Designing a minibinder for a Bacillota thioesterase domain-containing protein

The target is a thioesterase domain-containing protein from Bacillota.

Target sequence: MNTERHAEANKEALRNRLQNIYVGVYKNTPYFKNLPCEIEDIDEGWVRLRFAIKPHLCNYRGIASGGVLAAFCDTLMGMASRTLGYRVTTLEINMNYIRRIEQDHYLTGIGQVVHQGGKTIVVECECFDESGCIVVKGRSSFYVLGKLD

Starting binder sequence: GPREFLELIRTAENIYEAYERAREYLEREAKRLGLSLSEALAELMREHKREVKANSSAIGRARMQLIKVLTAAKKKGDKEMVRAVRAGLNAL

Folding the sequences together gives this model.
């Protein structure tokens, strides 16, 4: 049996599962209607999201708020945790703000699990502007509440 | 070797530079070894895994670097490189 074909089938099943969670949990809630993101790619232990910087997410100078970037990264890293099949909640989140990003641009965020313990999952993320330059880095710990349904 | 490859990616100023450096390195390595880009990258990652004795932190750092290159390759429409990076991720 071809290991590459097994890996591709597993990725498709994972993508479908996470897409269903995205639609049911994220897309239609008031929180995510105001912080919309789109899944660009996923695999076991990591996800790539696209996040559009809308004007209402910005300060008076049109720069995305640090709090908004932290909220996006929480979603990004939480979703990466959920690729492992777990229901999780954020224990802590740490952010490094490196560059500004202005309204009417988008971020590409990569979240990747870096440690899976018994009840804790640690995730890191990096988000890039349209030129591919780092805008923000984050690290978060999540508590495992149980398995995803 | 794999350390040099991963360092080229880590020290790039942006993900597109990381992608260009990675592609250039792999083209030379694949030609030298008579391998496809996919085979070359998978072999580099298997060698890295051996060198770090499957240390989970070192593997995770390599994976982040590859996902950055994957991201840039996809945005550039480079299907051959996308295939190669996925082979490398699978080898880790």

All structures and effects on binding described here are computed predictions, not measurements.

Is there any binding benefit from I to V at position 15 together with I to F at position 67? None: the pair is predicted to be a large liability. Binder V15, in the second helix, keeps its contacts with target F128 and G132, and F67, in the fourth helix, still meets target W46 and I110. However, the binder shifts. Its G60 loses a backbone hydrogen bond to target Q112, and its K68 and T71 no longer rest against target F128 and R48. The ring at 67 may be too bulky, though either edit could be responsible. The starting design remains the parent sequence, on which the next edits are made.

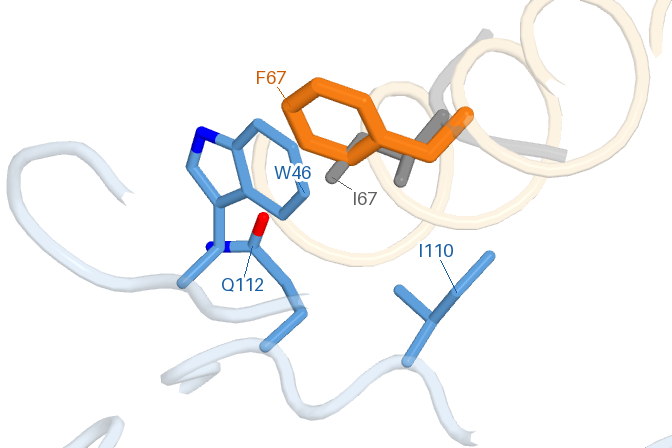
I to F at binder position 67 near target W46, I110 and Q112, with the old side chain gray, the new one orange and target residues blue. Here and below, any dashes link polar atoms that lie close in one sampled model; the text goes by what most predictions agree on, which may be fewer bonds.

How would you rate N to Q at position 14 with K to R at position 68: helps, hurts or neutral? It hurts predicted binding badly. In the parent sequence, the binder's loop residue N14 lies against target G132 and C133, while K68 forms a salt bridge with target E126 and touches F128. Both edits preserve the chemistry while enlarging the side chain, yet the model cannot place this design reliably, so there are no new contacts to explain the loss. Neither edit is kept.

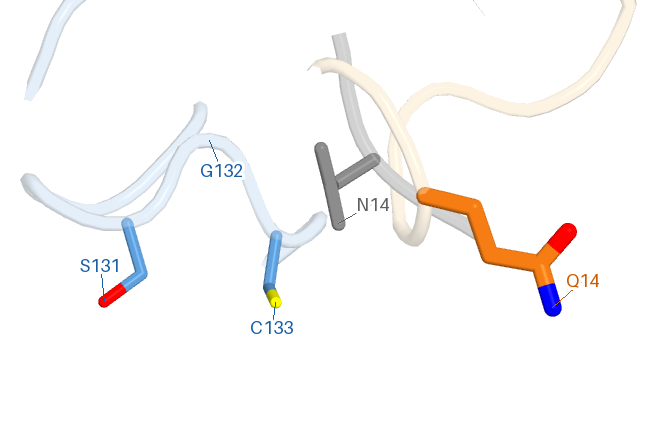
N to Q at position 14, overlaid on the parent's pose, with target S131, G132 and C133.

Should we expect E to P at position 13 to leave binding intact, or change it? It leaves predicted binding intact. This binder loop residue only grazes target C133 before and after, so little seems to depend on its charge or flexibility. The parent sequence keeps E13.

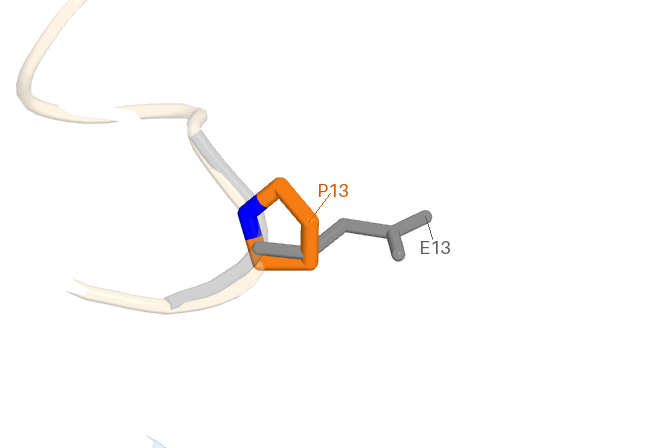
E to P at position 13, with no target residue near enough to draw.

What does I to L at position 67 do to the binder's affinity? It sharply lowers the predicted affinity. Binder I67 sits against target W46 and I110, a hydrophobic patch on the strands. Leucine is the same size and only branches differently, but this design has no dependable modelled pose, leaving the cause unclear. The edit is dropped.

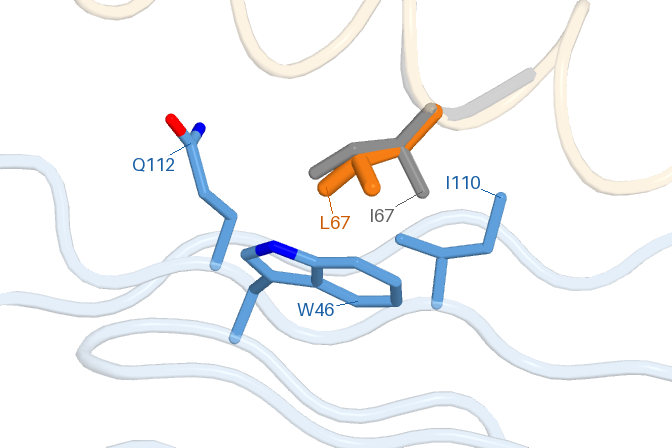
I to L at position 67, overlaid on the parent's pose, with target W46, I110 and Q112.

What does K to Y at position 75 do to binding? It strengthens predicted binding. Binder K75, in the fourth helix, makes a salt bridge with target E40. Tyrosine instead lies against both E40 and T108 and hydrogen bonds to each. A broad ring with a polar tip seems to suit this part of the target, enough to outweigh the loss of a neighboring salt bridge between binder K74 and target D41. This design becomes the parent sequence.

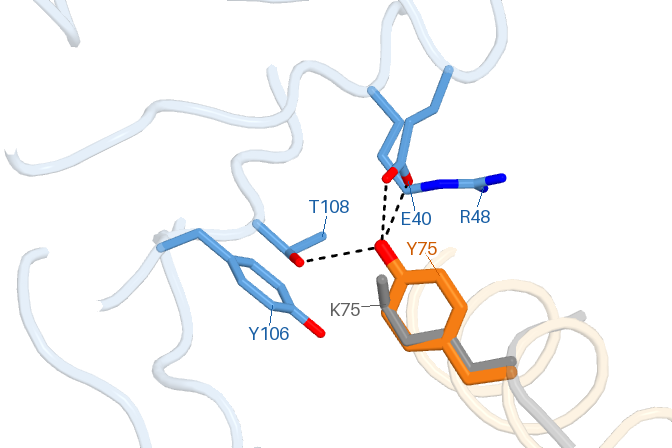
K to Y at position 75, with target E40, R48, Y106 and T108.

Does binding benefit from K to Y at position 68 plus R to I at position 86? No, the model sees a serious liability. Binder Y68 touches target I110, E126 and I134, but offers E126 a hydrogen bond in place of a salt bridge. In the fifth helix, I86 gives up the arginine's salt bridge with target D41. Binder K74 picks up D41 and T71 reaches target F128, while Y75 loses T108. Removing positive partners for the target's acidic residues is a plausible cause, though the edits cannot be judged separately. Both are discarded.

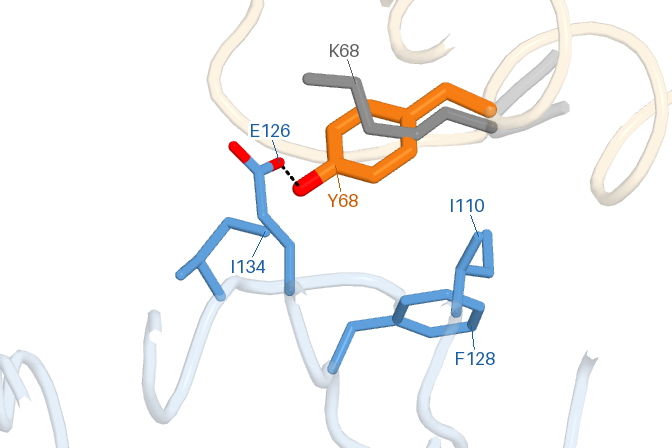
K to Y at position 68, with target I110, E126, F128 and I134.

Does N to H at position 14 with R to M at position 63 help, hurt or make no difference? It hurts predicted binding. Binder H14 still meets target G132 and C133, and M63 still meets Q112. Binder S57 gains a hydrogen bond to the backbone of target V114, but the G60 bond to Q112 disappears and Y75 no longer lies against T108. These indirect changes may matter, but cannot be traced to either edit. The parent sequence stands.

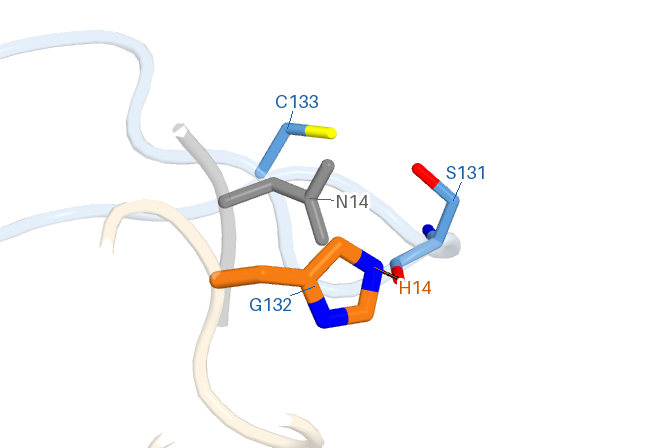
N to H at position 14, with target S131, G132 and C133.

Will L to F at position 41 change binding or leave it intact? Binding is expected to stay intact. The position is in the binder's third helix, where neither side chain makes lasting contact with the target. The edit is not carried forward.

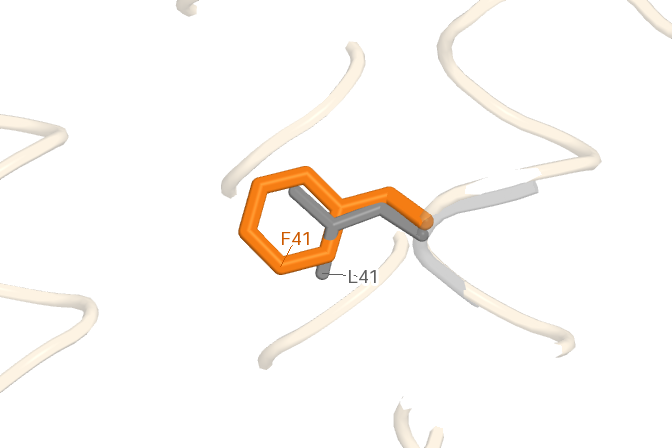
L to F at position 41, with no target residue within drawing range.

What happens to affinity with I to V at position 67 and K to R at position 68? Predicted affinity falls steeply. Binder V67 still touches target W46 and I110, with less hydrophobic surface to offer. R68 keeps the salt bridge with target E126 but loses lysine's contact with F128, and binder G60 loses its bond to Q112. Both designs containing R68 fare very poorly, hinting that charge alone is not enough here, although each has a second edit. The parent sequence is unchanged.

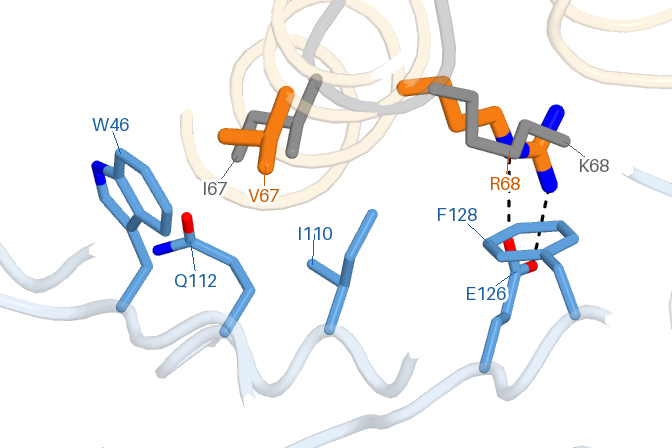
K to R at position 68 and I to V at position 67, with target W46, I110, Q112, E126 and F128.

What do I to V at position 67 and Y to K at position 75 do to binding? They weaken it in the prediction. Binder V67 stays against target W46 and I110, but the restored K75 only brushes Y106 and T108, without the tyrosine's hydrogen bonds. Binder R61 and K74 gain salt bridges with target E124 and D41, and S57 bonds to the V114 backbone, while G60 loses Q112. The gains apparently fall short, consistent with the earlier advantage of tyrosine, though valine may contribute to the loss. Neither edit is kept.

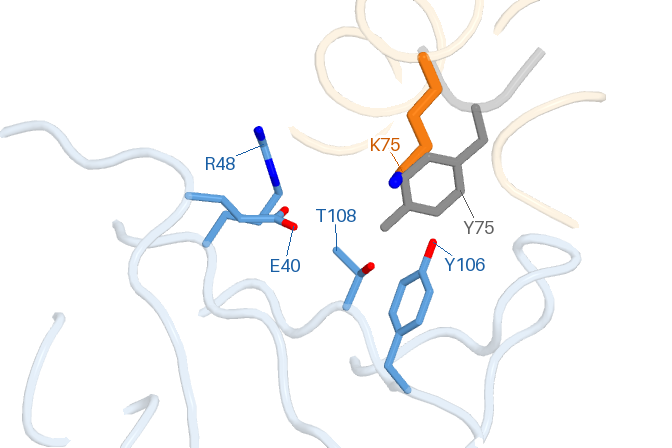
Y to K at position 75, with target E40, R48, Y106 and T108.

Is there a binding benefit from L to I at position 70 with Y to I at position 75? None, and the predicted cost is large. Binder L70 rests on target W46 and Y75 engages E40 and T108, whereas neither isoleucine holds a steady contact. The salt bridge from binder R86 to target D41 also goes. Side chains that branch next to the backbone may lack the reach needed here. Both edits are dropped.

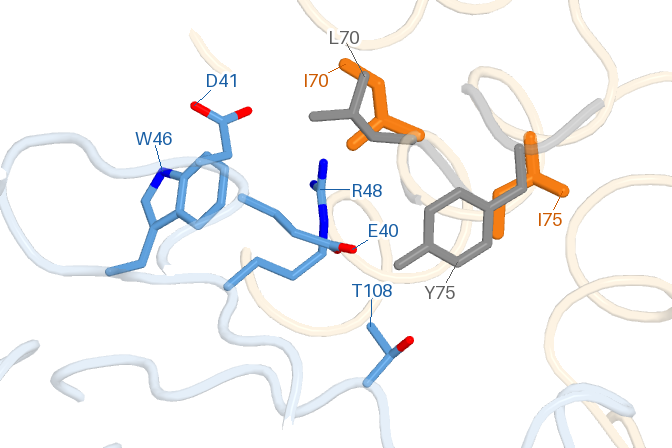
Y to I at position 75 and L to I at position 70, with target E40, D41, W46, R48 and T108.

How does E to P at position 13 rate now that the parent sequence carries Y75? It is again neutral for predicted binding. Like glutamate, the binder's proline makes only glancing contact with target C133. E13 stays.

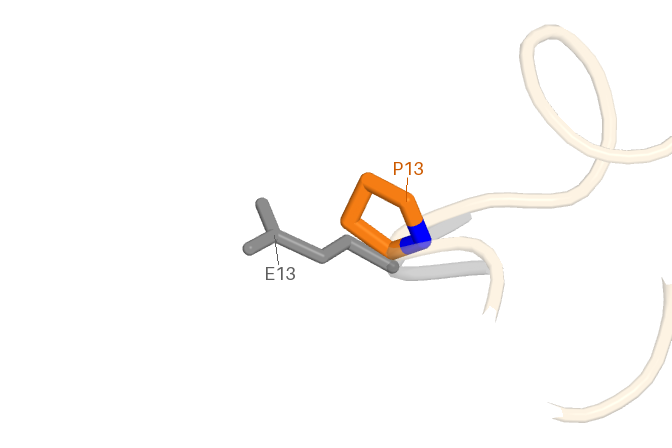
E to P at position 13, with no target residue close enough to show.

Should we expect Y to L at position 75 to preserve binding, or change it? Expect a change, much for the worse. Binder L75 loses the tyrosine's hold on target E40 and T108. Binder K74 regains target D41, but G60 loses Q112. This single edit suggests that hydrophobicity alone does not serve at 75, probably because leucine is shorter and cannot hydrogen bond through its side chain. Y75 is retained.

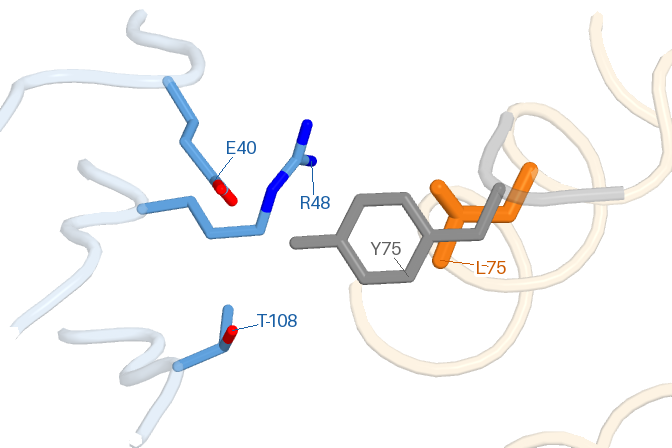
Y to L at position 75, with target E40, R48 and T108.

What do Y to R at position 16 and T to Q at position 71 do to affinity? They greatly lower the computed affinity. Binder R16 hydrogen bonds to the backbone of target S131 but loses tyrosine's contact with G132. Q71 still hydrogen bonds to target R48 but now leans against F128 instead. Binder R61 gains a salt bridge with target E124, while N14, G60 and L70 lose contacts with G132, Q112 and W46, respectively. The new side chains may spoil the close fit despite their hydrogen bonds. Neither is adopted.

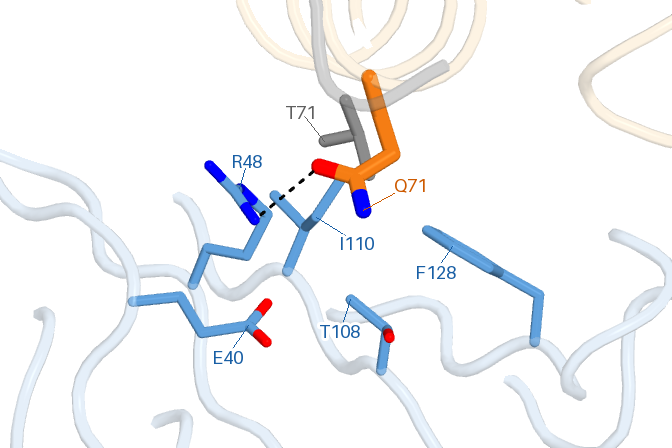
T to Q at position 71, with target E40, R48, T108, I110 and F128.

How do L to F at position 70 and T to V at position 71 affect binding? They weaken modelled binding. Binder F70 still meets target W46. V71 touches target R48 and I110 but lacks the hydroxyl that bonds threonine to R48. Binder E13 and N14 gain hydrogen bonds to the target backbone at I134 and S131, while G60 and Y75 lose theirs to Q112 and E40, and K68 leaves F128. The missing hydroxyl or the larger ring could be responsible. The parent sequence stands.

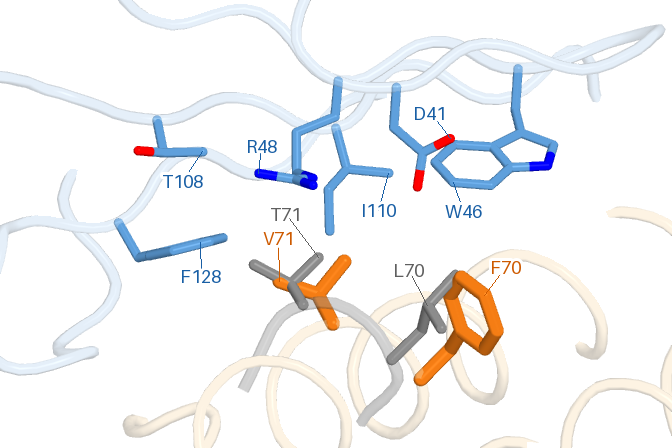
T to V at position 71 and L to F at position 70, with target D41, W46, R48, T108, I110 and F128.

Is there any benefit from L to I at position 92? No benefit and no harm are predicted. The binder's last residue stays clear of the target in either form, and a lost contact between binder R63 and target Q112 has no evident cost. L92 stays.

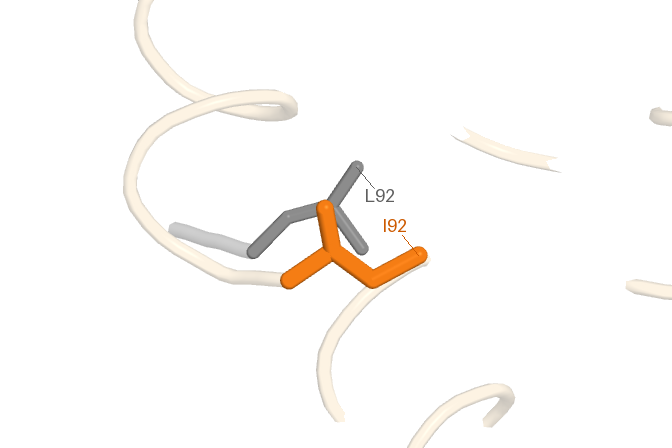
L to I at position 92, with no target residue near enough to appear.

Does I to L at position 67 with K to T at position 74 help, hurt or do neither? It helps predicted binding. Binder L67 occupies the same patch on target W46 and I110. In the parent sequence, binder K74 holds a positive charge near target R48, whereas the uncharged T74 only skims that residue. Relief of this repulsion is a plausible explanation, but T74 is never tested alone. L67 fares badly earlier, alongside K74 and K75, so its effect appears to depend on its neighbors. Both edits are kept.

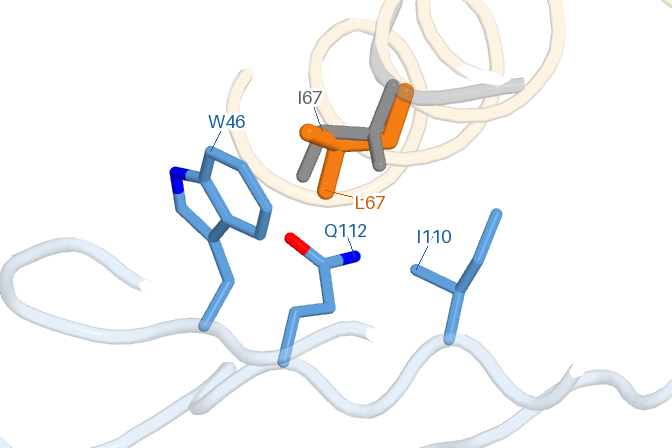
I to L at position 67, with target W46, I110 and Q112.

This design is the best overall, carrying L67, T74 and Y75. It has a confidently modelled interface and is predicted to bind far better than the starting design.

Final binder sequence: GPREFLELIRTAENIYEAYERAREYLEREAKRLGLSLSEALAELMREHKREVKANSSAIGRARMQLLKVLTAATYKGDKEMVRAVRAGLNAL

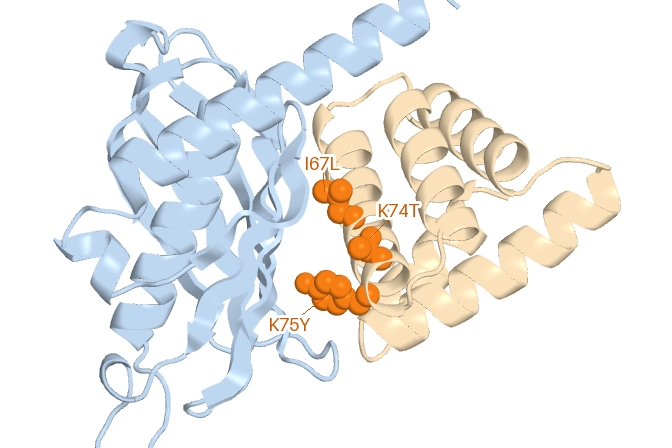
The final complex, with the target pale blue, the binder pale orange and side chains that differ from the start as orange spheres.

For this target, the predictions favor a helix laid across its strands, with binder M64, L67 and L70 covering the hydrophobic patch around target I110 and W46. Position 67 suits a medium-sized aliphatic side chain, with leucine favored only in the company of T74 and Y75. The clearest preference is tyrosine at 75, reaching target E40 and T108. The favored polar arrangement also includes binder K68 at target E126, T71 at R48, R86 at D41, and R63 and the G60 backbone at Q112. Binder N14, I15 and Y16 hold the target loop from S131 to C133. Support for the side chains at 14 to 16, 63, 68, 70, 71 and 86 comes from paired edits, and M64 is untested.

The predictions argue against aliphatic side chains at 75 and, less certainly, against a positive charge at 74 beside target R48. They also discourage disturbing the G60 bond to Q112, which is lost in many of the poorer designs, and they show little to gain from the substitutions tried at binder positions 13, 41 and 92.